The target is a Sel1 repeat family protein from Bacteroidales, possibly a single domain of it, and the binder is an antibody Fv. All structures and effects on binding described here come from computation, with nothing measured in the laboratory.

Target: MTTSDKFHTSPAEEEKRHDGTEENACRLSDYYWERIDPENPSADPELAALLFKWTSAAARCHPDEYTYRLGTLYTCGVGCTKDTDKAVDLFVEAYGNGDWRGAQAVAAMLVDFLDSNPDLPAGERDRVEAEIERWALWAEEMRRQDPL

Starting design: VH: DVQLQESGPSLVKPSQTLSLTCSVTGDSIDNYMWSWIRKFPGNRLEYMGYVSFDGKTEYNPSLKSRISITRDTSKNQYYLDLNSVTTEDTATYYCANFQLDYWGQGTLVTVSA VL: DIVLTQSPATLSVTPGNSVSLSCRASQSGSLFAHWYQQKSHESPRLLIKATKNLQSGIPSRFSGSGSGTDFTLSINSVETEDFGMYFCQQPDGTTLTFGGGTKLEIK

Modelled complex:
Amino acid sequence: MTTSDKFHTSPAEEEKRHDGTEENACRLSDYYWERIDPENPSADPELAALLFKWTSAAARCHPDEYTYRLGTLYTCGVGCTKDTDKAVDLFVEAYGNGDWRGAQAVAAMLVDFLDSNPDLPAGERDRVEAEIERWALWAEEMRRQDPL
Amino acid sequence: DVQLQESGPSLVKPSQTLSLTCSVTGDSIDNYMWSWIRKFPGNRLEYMGYVSFDGKTEYNPSLKSRISITRDTSKNQYYLDLNSVTTEDTATYYCANFQLDYWGQGTLVTVSA
Amino acid sequence: DIVLTQSPATLSVTPGNSVSLSCRASQSGSLFAHWYQQKSHESPRLLIKATKNLQSGIPSRFSGSGSGTDFTLSINSVETEDFGMYFCQQPDGTTLTFGGGTKLEIK
């Protein structure tokens, strides 16, 4: 198995050489991630399916780096059925792995939850609002520990 | 590495104010939000509250009228004031960051007549 | 107003045996629990973040699981250095709450 310095073949040829091992899953996830159209990811369903496939494999091997990306794919339904519950679970896991973007994403999804549930009892709404604030503050403290 | 150290009196009389200092070294206190936690005899932990980046505070409702958490960036320190103490406030007091991944060593404060 | 009930209050174990510590929340709504270890004369140490994420430097014999109101810390093959107090913790509104703790002691 070669290192990244040896990749001179197309990703399609690389997939034929490897069955989704750790070394290739991350590279293939990155390759398709750079090529997906963020404004219209459904425009190329085969690309979306490959992005989801290799991001799922990459998240199993390198959860620190790929769990957040997998959460965004579930949020938007890229190469998969949209699944906000799974996305939240992945963002919480990304937070637990030290990725501040996971905490920020949970806060955003809780805002969307409140907007979609205007009839929540007032006590429950207040509790969710406090959780949103706490997730946002966790994201900010973590982000400051990753300085430019 | 961030390091935290509590300082202050080990004995306080009932009705007085308990005042503690947390000294922070290894990083600027501006890069974190800051908490106080206490452990009672019998090993029960209680989160007391925090001060945020802009100086706003959130306190445990059970302490809200008695507690004040403040900071001084020029000294790289933050503080706990707990007013009107009783013997039930006897505990080991810890400073920590908001995420509770950096803790001080703790300081035992006894409230006794 | 979340109450975290940890059980058992004291767990006596012979080194080499495996144990599970329970943390039960009085209501659902939190997405996870954190776990802390506190040895005698030391500060609490974060072991597991967000239910299952083992922190750097923590031995792999520690693991966490759970969802909803029930969370578990497992220690596979307890070692003598593991004895001490274990606390679970959840966010609770704008503050947070700790469980009552489980004392892990030598049998």

Binder residues carry H: or L: for the heavy or light chain, target residues have no prefix, and numbering runs sequentially along each chain rather than by an antibody scheme.

The starting design lies across a helical face. Its heavy chain covers L137 through Q145, with H:M33, H:N97, H:F98 and H:Q99 hydrogen bonding to E141. CDR-L1 rests on V88, V92, Y95, W135 and W138, CDR-L2 lies along E93, Y95 and G96, and CDR-L3 reaches R127, A130 and R134. This design is the first lead.

## Design 1: L:T94N

Binding is modelled for L:T94N, which neither helps nor hurts it. The CDR-L3 threonine rests against A130, while the more polar asparagine only grazes A130 and R134. That small contact appears to contribute little, and the current lead stays.

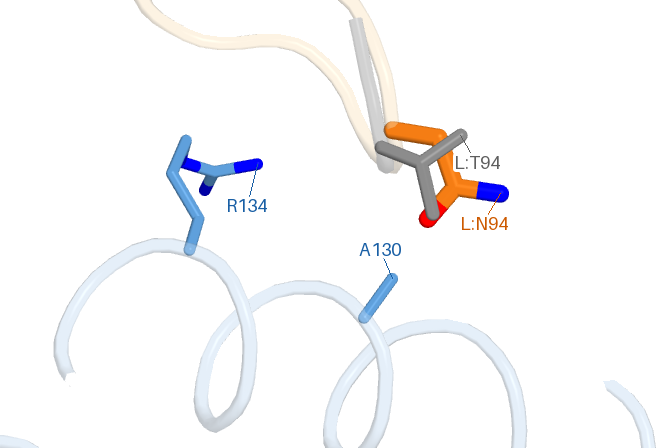
L:T94N beside A130 and R134, with the old side chain gray, the new one orange and target residues blue. Dashes in these pictures mark polar contacts in a single prediction; the description keeps to bonds found in a majority of the models.

## Design 2: L:N53T

L:N53T seems to leave predicted affinity intact. In CDR-L2, threonine keeps the asparagine's contact with G96 and also reaches N97, forming a hydrogen bond. An exposed bond may be worth little more than the bonds to water it displaces. The replacement is not kept.

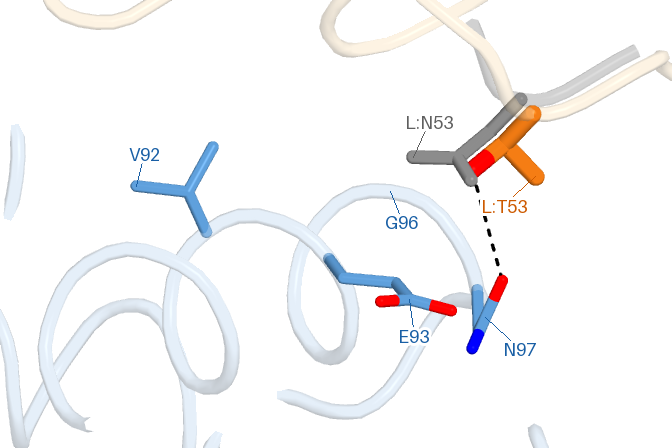
L:N53T with V92, E93, G96 and N97.

## Design 3: H:Y50E

For predicted binding, H:Y50E is neutral. CDR-H2 trades tyrosine's packing on L137 for a salt bridge to R134. L:L96 takes over from L:P91 against that arginine, and H:N97 loses its hydrogen bond to E141. The gains and losses may cancel, and the current lead stands.

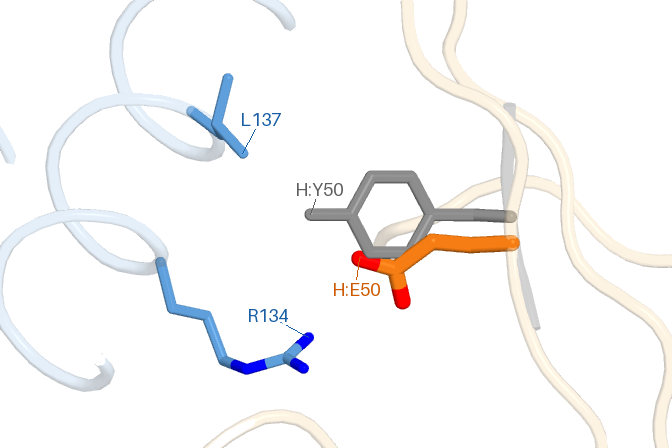
H:Y50E with R134 and L137.

## Design 4: H:F53Y+H:F98W

For H:F53Y+H:F98W, computed binding is lower. In CDR-H2, the new tyrosine still lies on E140, E141 and R144 and adds a hydrogen bond to the E141 backbone. In CDR-H3, tryptophan retains contact with R134, L137 and W138, but its backbone no longer bonds to E141.

The bonds to E141 from H:N97 and the H:Q99 backbone also disappear, and H:Y50 leaves L137. The larger ring may displace CDR-H3, though this pair cannot separate the two replacements. Neither is kept.

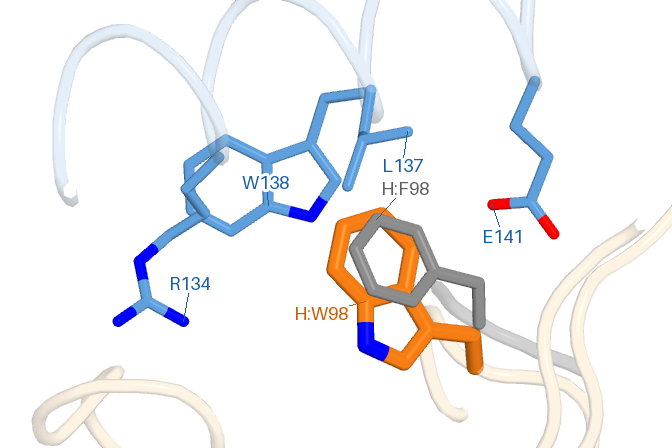
H:F98W with R134, L137, W138 and E141.

## Design 5: H:Y32R

Binding is modelled for H:Y32R, which makes no clear difference. The CDR-H1 tyrosine lies against E141 and Q145, whereas arginine hydrogen bonds to Q145 and forms no salt bridge with the glutamate. H:M33 gains packing on E141, but contacts from H:D30 to R144, H:N97 to E141 and H:Q99 to W138 lapse. The region seems able to rearrange at little cost, and the current lead is unchanged.

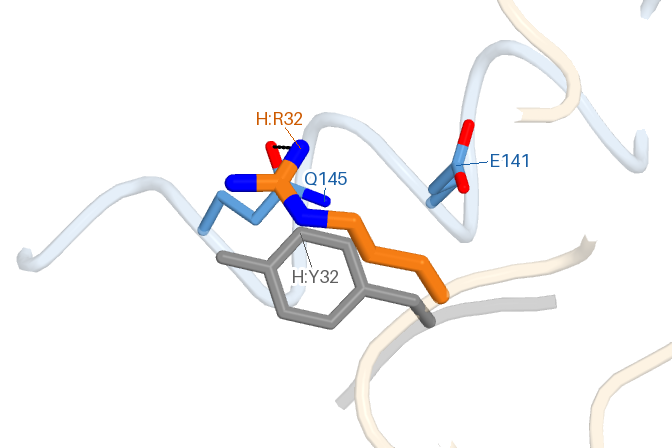
H:Y32R with E141 and Q145.

## Design 6: L:D92W

L:D92W seems to enhance predicted affinity. The CDR-L3 aspartate forms a salt bridge with R127, and tryptophan packs against that arginine instead. The L:G93 backbone gains a hydrogen bond to E131 and L:L96 meets R134, while L:H34 leaves Y95.

Arginine's long chain and flat charged end suit a broad aromatic ring, which may be worth more here than an exposed salt bridge. Removing an acid near E131 could also help the loop settle. This design becomes the current lead.

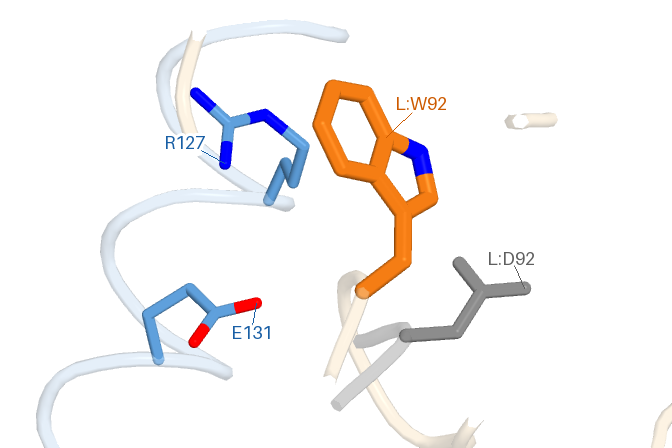
L:D92W with R127 and E131.

## Design 7: L:F32M

For predicted binding, L:F32M is beneficial. In CDR-L1, methionine touches the same residues as phenylalanine: V92, Y95, W135 and W138. The only other change is loss of the H:N97 bond to E141, so the contacts do not explain the gain. A flexible side chain may fit among these aromatics better than a rigid ring. The current lead now carries L:D92W+L:F32M.

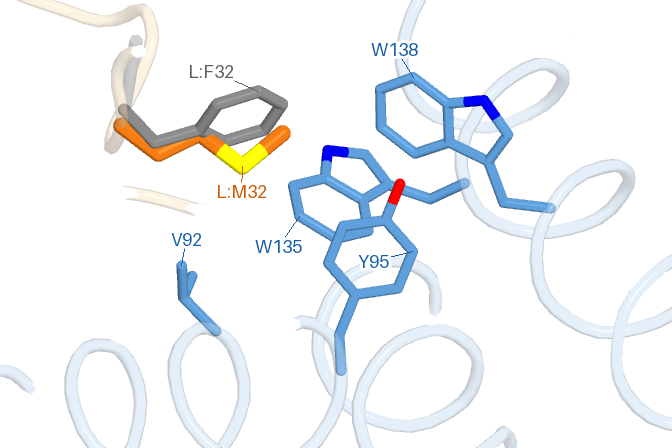
L:F32M among V92, Y95, W135 and W138.

## Design 8: H:Y50N+L:G93S

For H:Y50N+L:G93S, computed binding is much lower. Asparagine gives up the tyrosine's contact with L137 and finds no stable partner. In the current lead, the L:G93 backbone hydrogen bonds to E131 and R134, but serine only brushes R127 and A130. The L:T95 backbone also releases R134, although H:Q99 gains a bond to the W138 backbone.

Glycine may permit a close approach or a loop shape that serine cannot. Since H:Y50E is tolerated, suspicion falls on L:G93S, but it is not tested alone. Both are dropped.

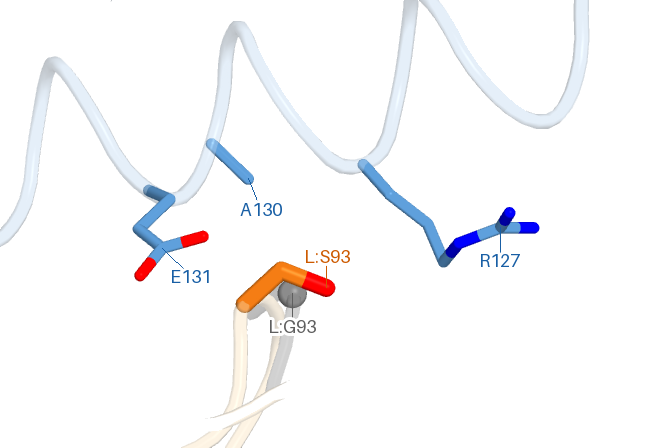
L:G93S with R127, A130 and E131.

## Design 9: H:Y50S+H:F98Y

Binding is modelled for H:Y50S+H:F98Y, which leaves it about level. Serine makes no lasting contact, and neither position now packs on L137. The new tyrosine stays against R134 and W138 and hydrogen bonds to R134, which also gains a salt bridge from H:E58. These polar contacts may offset the lost packing. The current lead is retained.

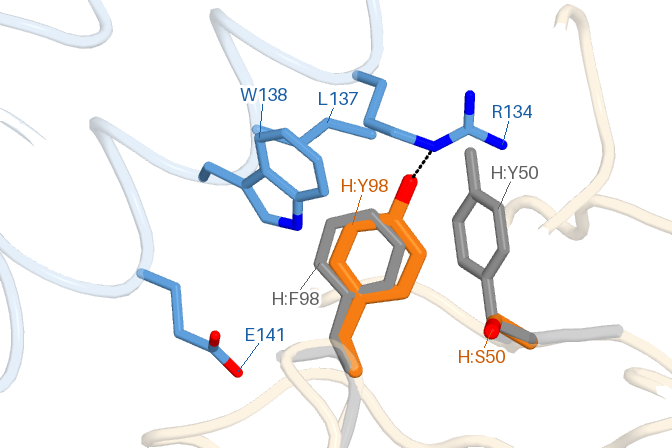
H:Y50S+H:F98Y with R134, L137, W138 and E141.

## Design 10: L:L31P+L:T94V

L:L31P+L:T94V seems to diminish predicted affinity. The CDR-L1 leucine spans V88 and V92, while proline reaches only V92. At L:94, a glancing contact with A130 and R134 becomes a backbone hydrogen bond to R134. Proline's shorter reach and constrained backbone could explain the decline, though the valine cannot be ruled out. Neither is carried forward.

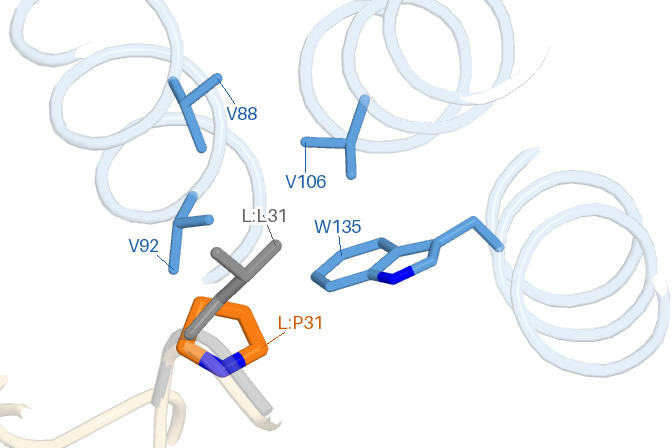
L:L31P with V88, V92, V106 and W135.

## Design 11: H:F98K

For predicted binding, H:F98K is detrimental. Lysine gives up phenylalanine's packing on R134, L137 and W138 and puts a positive charge near R134. H:M33 and H:F53 gain some packing, but H:Y50 leaves L137, and backbone bonds from H:N31 to Q145 and L:T95 to R134 are lost. Repulsion in a spot bordered by hydrophobic residues is a likely cause. The current lead stays.

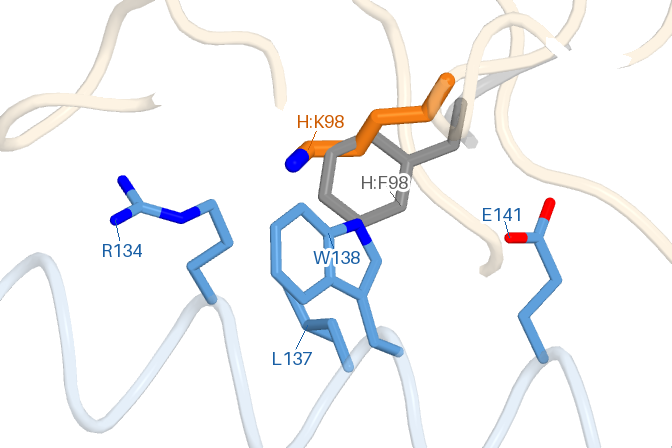
H:F98K with R134, L137, W138 and E141.

## Design 12: H:F98I+L:N53V

For H:F98I+L:N53V, computed binding is higher. Isoleucine keeps only L137 among the phenylalanine's partners. H:N97 now packs on E141 and regains its hydrogen bond there, although H:D101 comes close to that like charge. In CDR-L2, valine exchanges the asparagine's hydrogen bonds to G96 and N97 for packing along E93, G96 and N97, while L:A50 leaves Y95.

A smaller hydrophobic residue may let CDR-H3 settle around E141, and valine may cover the helix at less cost in shedding water. Neither can be credited separately, and both enter the current lead.

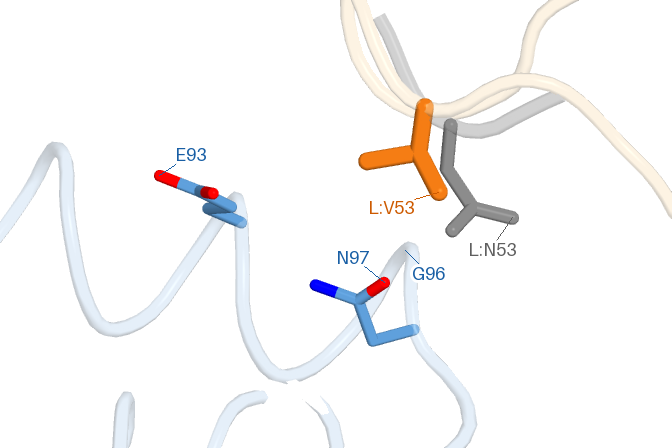
L:N53V with E93, G96 and N97.

## Design 13: L:K49L

Binding is modelled for L:K49L, which hurts it severely. At this framework position, leucine touches Y95 and G96 just as lysine does, and the only contact lost is between L:V53 and E93. That hardly explains so large a drop. Lysine's charge may suit this acidic target, or its unbranched chain may fit where leucine crowds its neighbours. The current lead keeps L:K49.

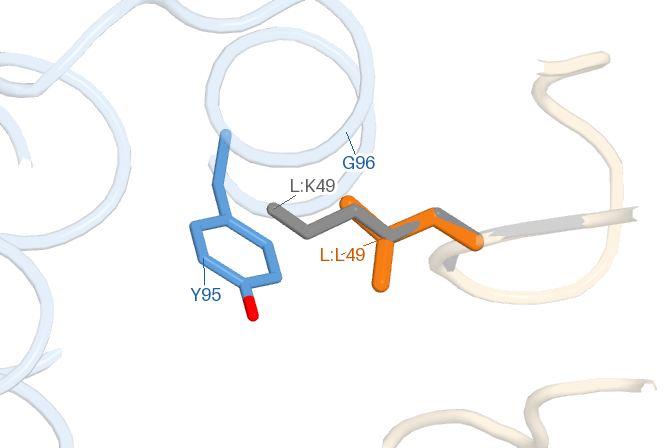
L:K49L with Y95 and G96.

## Design 14: L:L31M

L:L31M seems to preserve predicted affinity. In the current lead, leucine touches V88, V92 and W135. Methionine keeps W135 and exchanges the two valines for V106, suggesting that this hydrophobic patch can be covered in more than one way. It is not adopted.

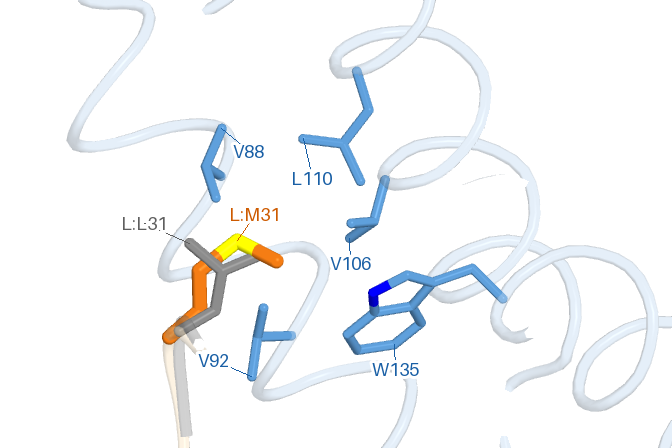
L:L31M with V88, V92, V106, L110 and W135.

## Design 15: H:F53Y

For predicted binding, H:F53Y is neutral. Tyrosine stays on E140 and R144 but leaves E141, while H:M33 picks up E140 and L:L96 meets R134. The hydroxyl brings no evident advantage. This points toward H:F98W as the problem in design 4, although the lead has changed since then. Phenylalanine stays.

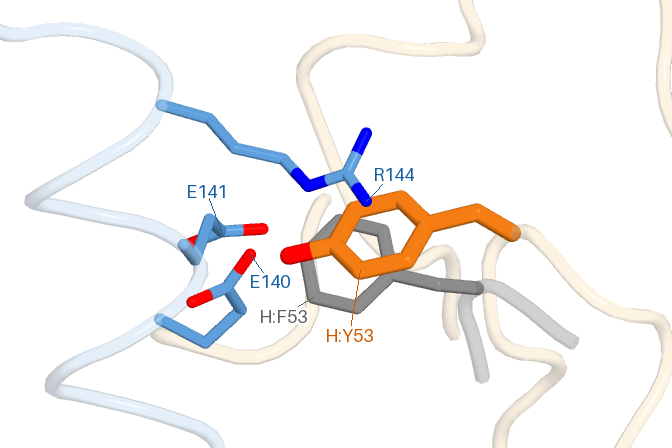
H:F53Y with E140, E141 and R144.

## Design 16: L:T95V

For L:T95V, computed binding is steady. This CDR-L3 position bonds to R134 through its backbone, and similarly shaped valine preserves that bond, with L:L96 also settling against the arginine. The threonine hydroxyl appears dispensable, and the current lead is unchanged.

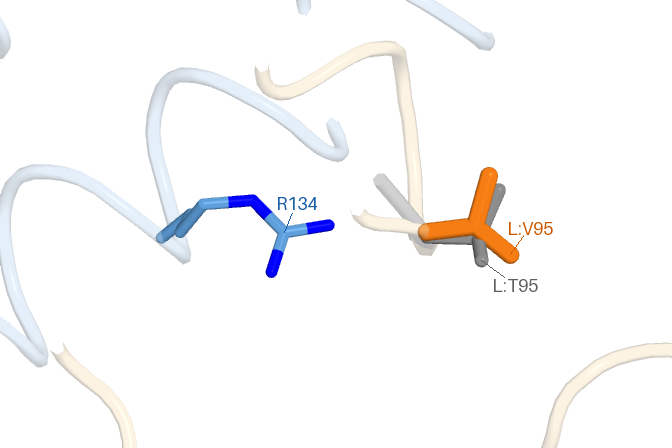
L:T95V with R134.

## The resulting design

The best overall is design 12, carrying H:F98I+L:F32M+L:N53V+L:D92W. It is predicted to bind far better than the start, and its interface is modelled with confidence.

Final design: VH: DVQLQESGPSLVKPSQTLSLTCSVTGDSIDNYMWSWIRKFPGNRLEYMGYVSFDGKTEYNPSLKSRISITRDTSKNQYYLDLNSVTTEDTATYYCANIQLDYWGQGTLVTVSA VL: DIVLTQSPATLSVTPGNSVSLSCRASQSGSLMAHWYQQKSHESPRLLIKATKVLQSGIPSRFSGSGSGTDFTLSINSVETEDFGMYFCQQPWGTTLTFGGGTKLEIK

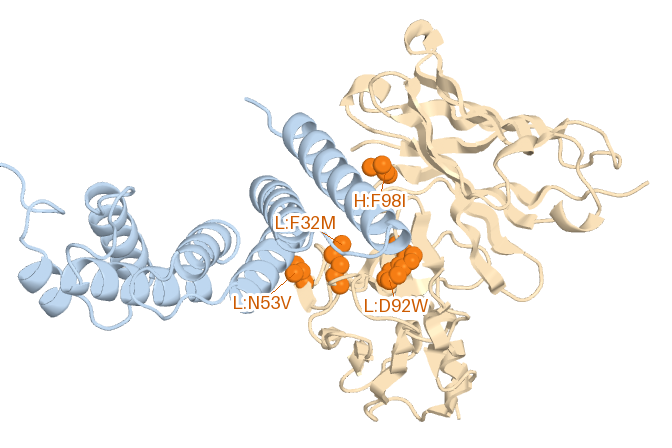
The whole final complex, with the target pale blue, the binder pale orange and side chains that differ from the start as orange spheres.

## What this target wants

On the light chain, the predictions favor methionine at L:32 among V92, Y95, W135 and W138, leucine or methionine beside it at L:31, and tryptophan at L:92 against R127. They favor keeping L:K49 over Y95 and G96. The backbone of L:93 through L:95 holds E131 and R134, so glycine is the cautious choice at L:93, while L:94 and L:95 tolerate the single replacements tried.

On the heavy chain, the favored arrangement surrounds E141 with hydrogen bonds from H:M33, H:N97 and H:Q99 and lays an aromatic H:53 over E140 and R144. Isoleucine at H:98 against L137 is favored together with valine at L:53 along E93, G96 and N97. H:32 and H:50 have some latitude.

The predictions argue most directly against leucine at L:49 and a positive charge at H:98 near R134. Tryptophan at H:98, proline at L:31 and serine at L:93 also merit caution, though each appears only in a pair. A new hydrogen bond or salt bridge is not enough to raise predicted affinity here, and every improved design introduces a nonpolar side chain while keeping the hold on E141.